# Fitting a minibinder to an ATP-cone domain-containing protein

How can a small protein cover oily side chains that lie among charged ones? This site on an ATP-cone domain-containing protein mixes aromatic rings and methionines with mostly acidic neighbours, on a largely helical surface. Burying the oily groups is generally favourable, while taking water from a charge is costly unless a partner replaces it.

Target sequence: MPGRAAAERIRKAIALVNEVADGAGDEEITPTEIAEAIRDCLELKEIEQGSNVRKYLGEALDAVSDGMPADFVAMTLYAALGALGESRPEL

Starting minibinder, 65 residues: MSDEEVLKMTEKNVERIEKTHKSLKTKKKMLKFLYSLLEDMKDPEIKKKTRKEIEKLERKIEKMQ

Predicted complex (target, then binder):
């Protein structure tokens, strides 16, 4: 299901960002790796052009570029999930 | 995610940010995001709660200027 694939990829990006926010892992997660995960979401053709999902994914990418806290980036990605659920209420 | 679930996650993230990043710049970016979120929400009860969060942040920003 196309909406399921988008949700899964956004949640993967969120998990990556939350690892940074929590500071708990032995792994070194860079802003570049976070940006790549978000860009992978934007590559999904099932996410409609001009949609609120794409808007929030773009805001998440901008937040990474601006050096915003990981919790802020996570907040924008959760908004993307919210927008995805609004356009696909029966997921 | 529903509007309610988005707001709950947003409240959690705002609280964590407020504890660790106290700059005016960060508060203003959060405010801009919350207005964008408010515009997109459809549930009137959740919009009301989101507006209350916005008002709280606006008061904090005002006290810093």
């Amino acid at each position: 299901m196309p909406g399921r694939a988008a949700a899964e990829r956004i949640r993967k990006a969120i998990a990556l960002v939350n690892e940074v926010a929590d500071g708990a892992g032995d792994e070194e997660i860079t802003p570049t790796e976070i940006a790549e995960a978000i860009r992978d979401c934007l590559e999904l053709k099932e996410i409609e052009q001009g949609s609120n999902v794409r808007k929030y994914l773009g805001e998440a990418l901008d937040a990474v570029s601006d050096g915003m806290p990981a919790d802020f980036v996570a907040m924008t990605l959760y908004a993307a999930l919210g927008a995805l659920g609004e356009s696909r209420p029966e997921l | 995610m529903s509007d309610e679930e988005v707001l709950k996650m947003t409240e959690k993230n705002v609280e964590r940010i407020e504890k660790t990043h106290k700059s005016l710049k960060t508060k203003k970016k959060m405010l801009k995001f919350l207005y964008s979120l408010l515009e997109d929400m459809k549930d009137p009860e959740i919009k009301k709660k989101t507006r209350k969060e916005i008002e709280k942040l606006e008061r904090k920003i005002e006290k810093m200027q």

None of these binders has been made or tested, so all structures and outcomes are computed predictions. Each trial makes a swap in the binder and compares the result with the running best.

## Trial 1: M9→I

Q: What does M9→I do in the binder's first helix?

A: It comes out ahead in the prediction and is carried forward. Both side chains rest against target Y78, and binder N13 gains a hydrogen bond to the backbone of target D71. The less flexible isoleucine may seat the helix better.

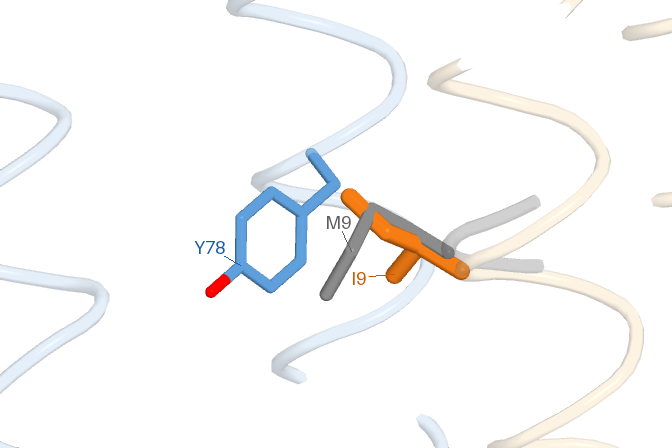
M9→I beside target Y78, with the old side chain gray, the new one orange and the target's residues blue. Each close-up shows one of several predicted models, with close polar atoms joined by dashes; the discussion ignores those that don't recur across predictions.

## Trial 2: M30→A

Q: How does M30→A fare in the second helix?

A: The design is far less likely to bind, by the model. Methionine lies against target F72, and with alanine the binder cannot be placed reliably. A methyl group is probably too small to cover the ring.

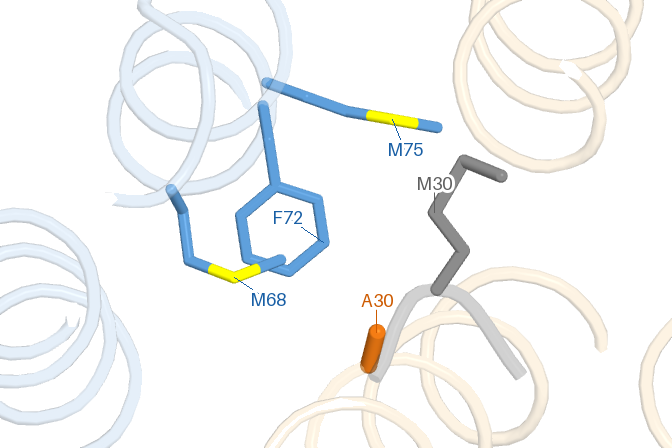
M30→A with target M68, F72 and M75.

## Trial 3: I17→Y

Q: What follows from I17→Y in the first helix?

A: The swap is predicted to be strongly deleterious. Isoleucine fits against target D71 and F72, whereas tyrosine only grazes M68, P69 and F72. Binder T10, N13 and R16 also lose contacts, suggesting that the large ring displaces the helix.

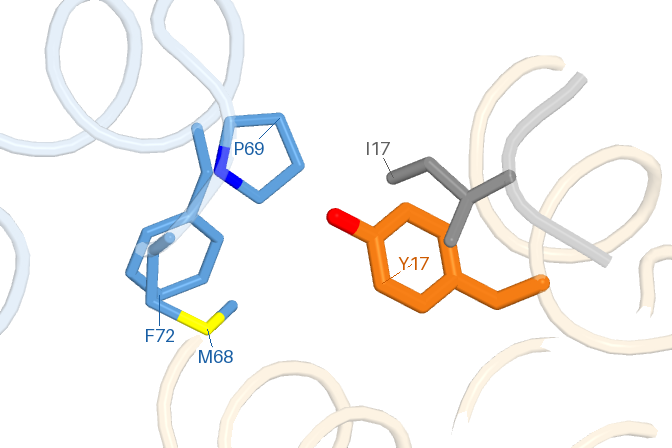
I17→Y with target M68, P69 and F72, the old binder laid onto the new pose.

## Trial 4: K29→F

Q: What happens with K29→F in the second helix?

A: It comes out far behind in the prediction. Phenylalanine keeps lysine's packing and also reaches target D62 and A63, but forfeits the salt bridge to target D66. Covering acidic groups without pairing their charge is a likely cost.

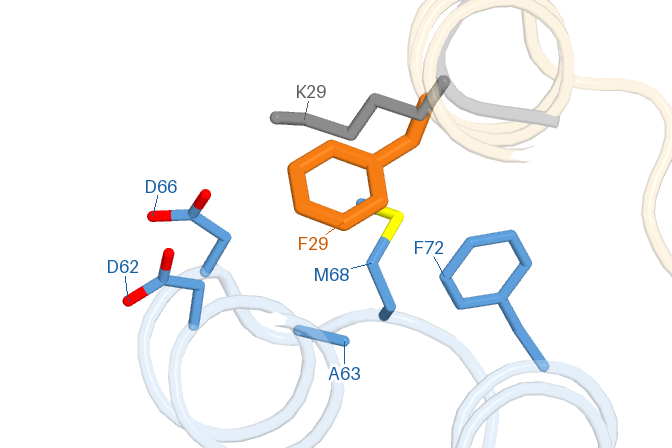
K29→F with target D62, A63, D66, M68 and F72.

## Trial 5: R16→A

Q: How does the first helix take R16→A?

A: By the model, binding becomes much less likely. Arginine forms salt bridges with target D22 and D71 and a hydrogen bond to the backbone of A21. Alanine merely brushes D71, presumably leaving this acidic patch without a partner.

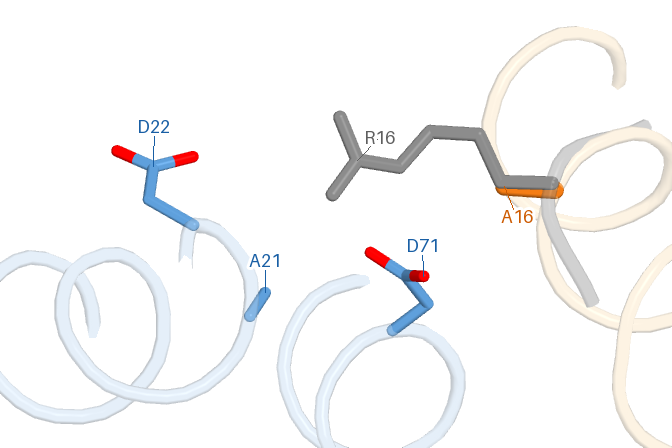
R16→A with target A21, D22 and D71.

## Trial 6: K29→R

Q: What is the effect of K29→R?

A: It is predicted to be beneficial and joins I9 in the running best. Arginine retains the salt bridge to target D66 and the packing against M68 and F72, while binder V14 now meets target M75. Its broad, flat charged group may suit this border between acidic and oily surface.

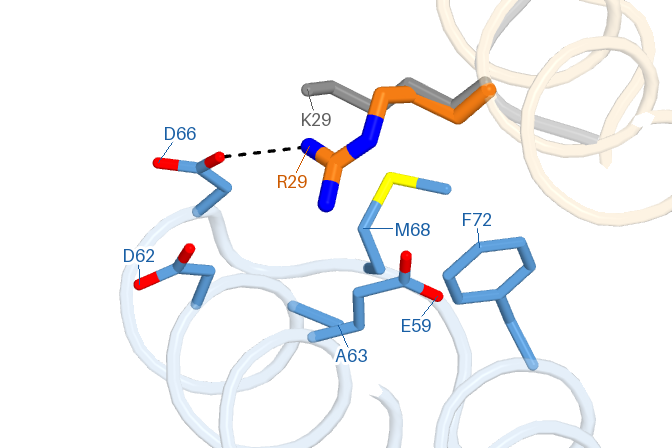
K29→R with target residues including D66, M68 and F72.

## Trial 7: T26→V

Q: Where does T26→V, in the second helix, leave the design?

A: It falls behind in the prediction. Valine keeps threonine's contact with target M68 and adds P69, but binder N13 loses its hold on target D71, and binder V14 leaves target M75. Those losses may outweigh the local gain.

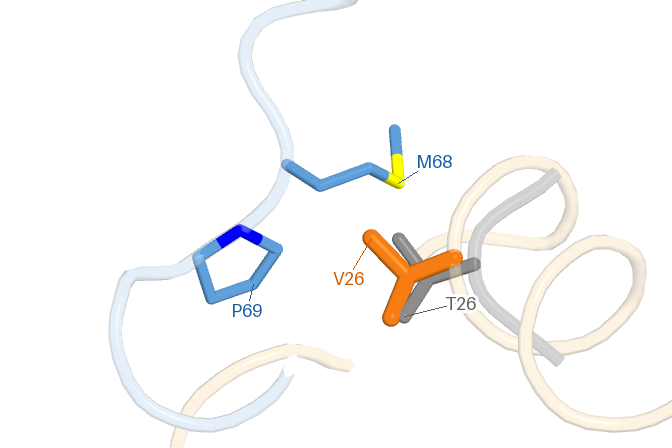
T26→V with target M68 and P69.

## Trial 8: M30→I

Q: What comes of M30→I?

A: The swap is predicted to be roughly neutral, and the running best keeps methionine. Isoleucine also sits against target F72. Taken with the alanine result, this suggests that hydrophobic bulk matters more here than exact shape.

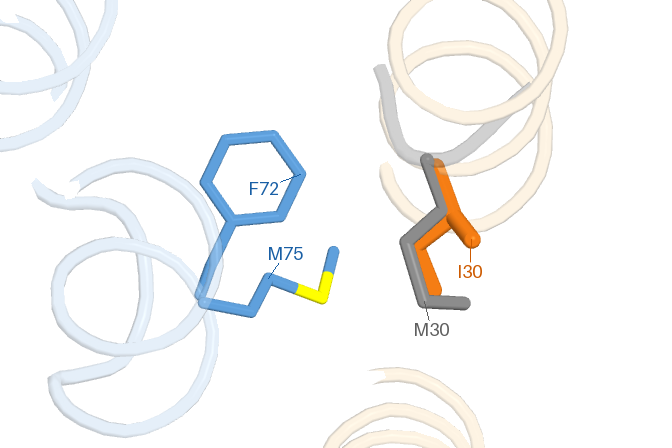
M30→I with target F72 and M75.

## Trial 9: H21→V

Q: What does H21→V do in the loop between the binder's helices?

A: The model makes this variant far less likely to bind. Histidine leans on target P69, while valine finds no lasting contact, and binder I9 loses target Y78. Valine may be too short to support this end of the interface.

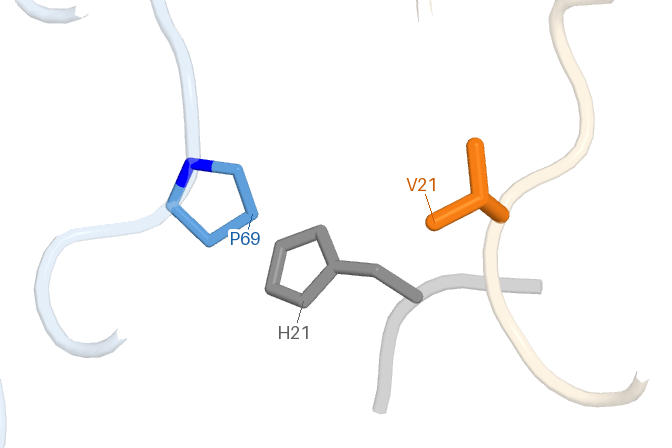
H21→V with target P69.

## Trial 10: V6→E

Q: How does V6→E fare in the first helix?

A: The prediction puts it far behind. Valine lightly touches target Y78, A79 and G82; glutamate instead forms a salt bridge with target R88. Binder M1 and I9 both lose target Y78, so the new charge pair seems to come at the expense of hydrophobic packing.

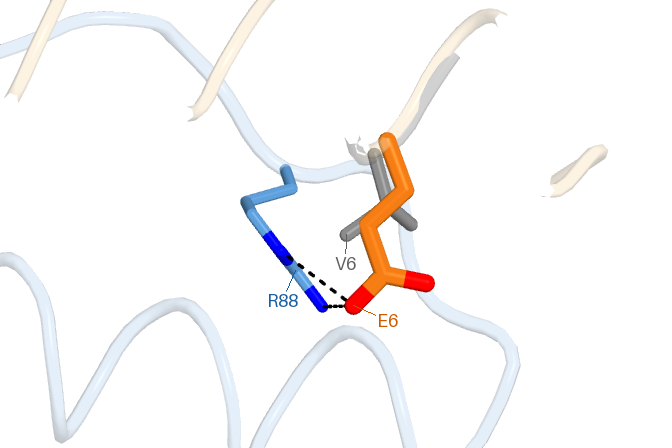
V6→E with target R88, the old binder laid onto the new pose.

## Trial 11: D40→Q

Q: What follows from D40→Q in the second helix?

A: A strongly deleterious effect is predicted. Aspartate makes a salt bridge with target K55 and hydrogen bonds to N52 and Y56; with glutamine, the model settles on no trustworthy arrangement. Losing the charge, lengthening the side chain, or both could undo this network.

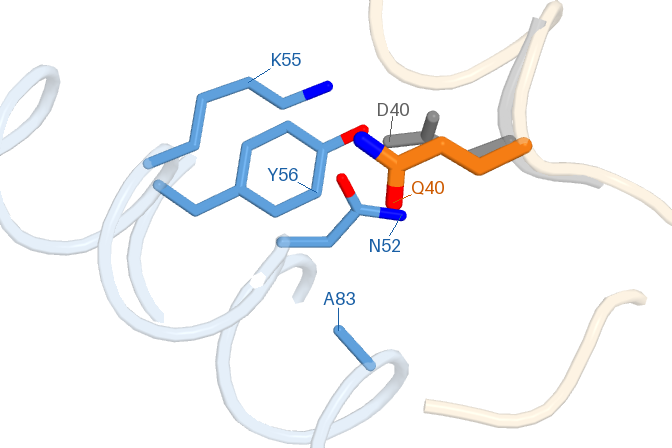
D40→Q with target N52, K55, Y56 and A83, the variant laid onto the earlier design's pose.

## Trial 12: L37→I

Q: How does the second helix take L37→I?

A: The design comes out far behind in the prediction. Leucine only skims target Y56 and A79, and isoleucine packs more fully against Y56, so the local contacts do not explain the result. Binder N13, V14 and R16 lose contacts, perhaps reflecting a shifted fit.

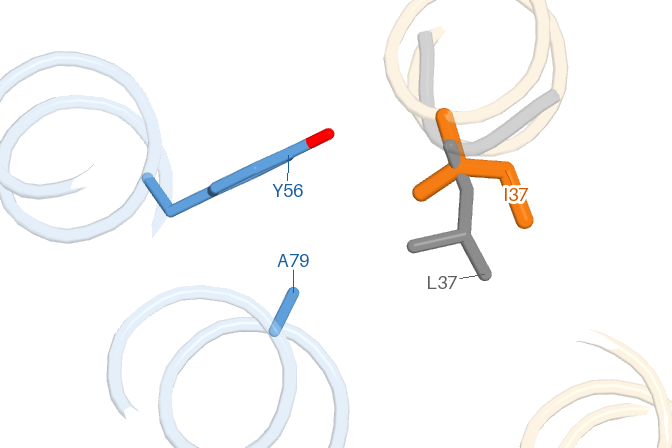
L37→I with target Y56 and A79.

## Trial 13: S36→M

Q: What happens with S36→M in the second helix?

A: Binding is much less likely, by the model. Methionine lies against target K55, Y56 and E59, but serine's hydrogen bond to K55 disappears. New salt bridges elsewhere apparently cannot offset that loss and the contacts lost by binder N13 and V14.

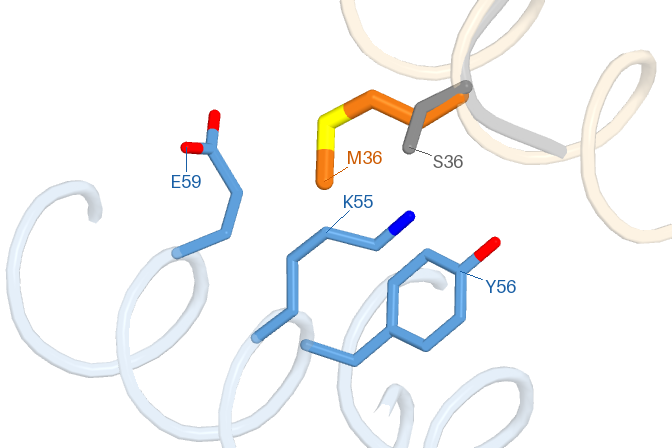
S36→M with target K55, Y56 and E59.

## Trial 14: R29→E

Q: What is the effect of R29→E?

A: It is predicted to be highly deleterious. Packing against target M68 and F72 persists, but the salt bridge to target D66 gives way to neighbouring negative charges. Repulsion is the likely cause, consistent with lysine and arginine both outperforming phenylalanine here.

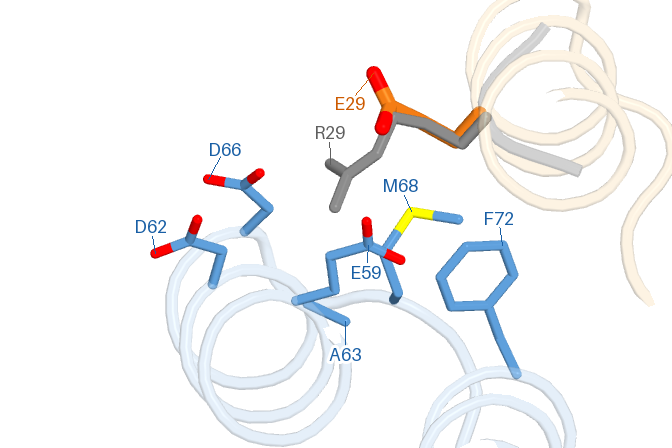
R29→E with target residues including D66, M68 and F72.

## Trial 15: F33→Y

Q: Where does F33→Y, in the second helix, leave the design?

A: It lands far behind in the prediction. Phenylalanine nestles among target Y56, F72, M75, T76 and A79, whereas the tyrosine variant has no dependable placement. This largely nonpolar pocket probably lacks room or a partner for the added hydroxyl.

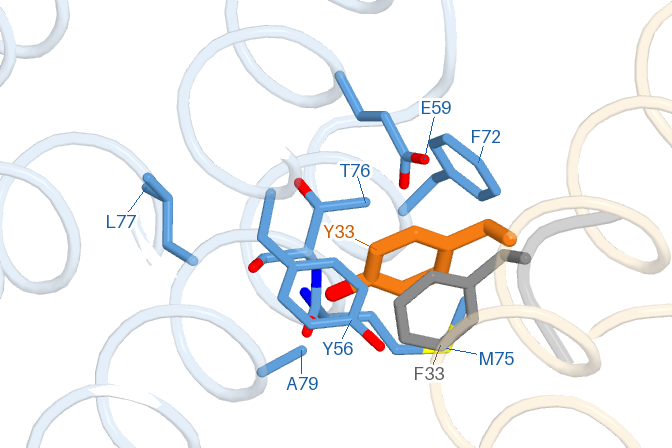
F33→Y with target residues including Y56, F72, M75, T76 and A79, the variant laid onto the earlier design's pose.

## Trial 16: S36→Y

Q: What comes of S36→Y?

A: By the model, the variant is far less likely to bind. Tyrosine keeps the backbone hydrogen bond to target Y56 and touches E59, but drops the bond to K55. As with methionine, first-helix contacts are lost too, suggesting that this position suits a small polar group.

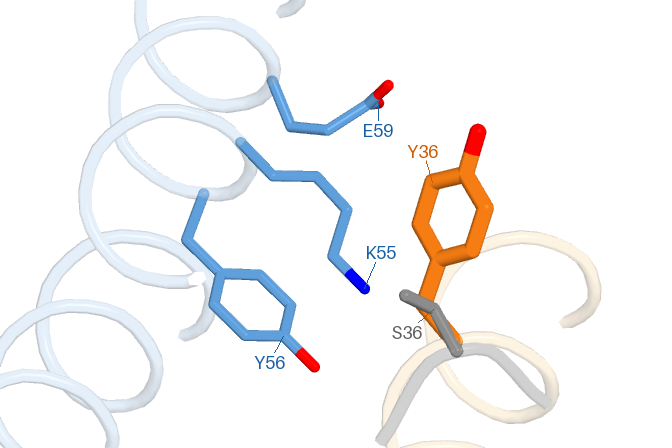
S36→Y with target K55, Y56 and E59.

## Trial 17: R16→K

Q: How does R16→K fare?

A: It comes out about level in the prediction, so arginine stays. Lysine keeps the packing and salt bridge with target D71 while giving up D22 and A21. Given the alanine result, reaching D71 with a positive charge appears to be the main job here.

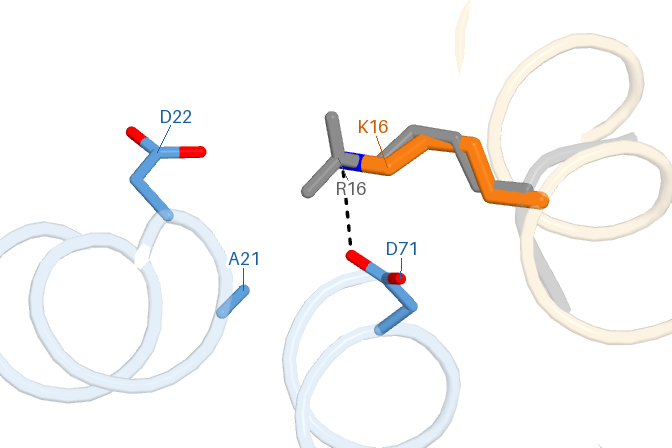
R16→K with target A21, D22 and D71.

## The overall best: M9→I/K29→R

The best design carries M9→I/K29→R. It comes out ahead of the start in the prediction, with a confidently modelled interface.

Final sequence: MSDEEVLKITEKNVERIEKTHKSLKTKKRMLKFLYSLLEDMKDPEIKKKTRKEIEKLERKIEKMQ

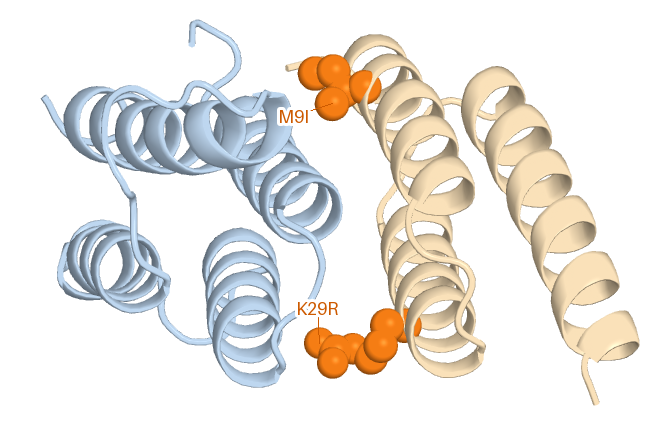
The final complex, with the target pale blue, the binder pale orange and the side chains from M9→I/K29→R as orange spheres.

## What this target wants from a binder

The predictions favor a closely fitted hydrophobic centre. Binder F33 fills the pocket between target Y56, F72 and M75, while binder I17 and a methionine or isoleucine at position 30 cover target F72. Toward the ends, binder I9 meets target Y78 and binder H21 meets target P69.

Around that centre, they favor complementary polar groups on the binder: arginine or lysine at 16 for target D71, a positive charge at 29, preferably arginine, for target D66, and serine at 36 with aspartate at 40 for target K55 and Y56.

They disfavor tyrosine at binder positions 17 and 33, alanine at 16 and 30, valine at 21 and 26, bulk at 36, and removing or reversing the paired charges. Even a new local contact, as with binder E6 or I37, can accompany a much poorer prediction, so each swap is best judged across the whole interface.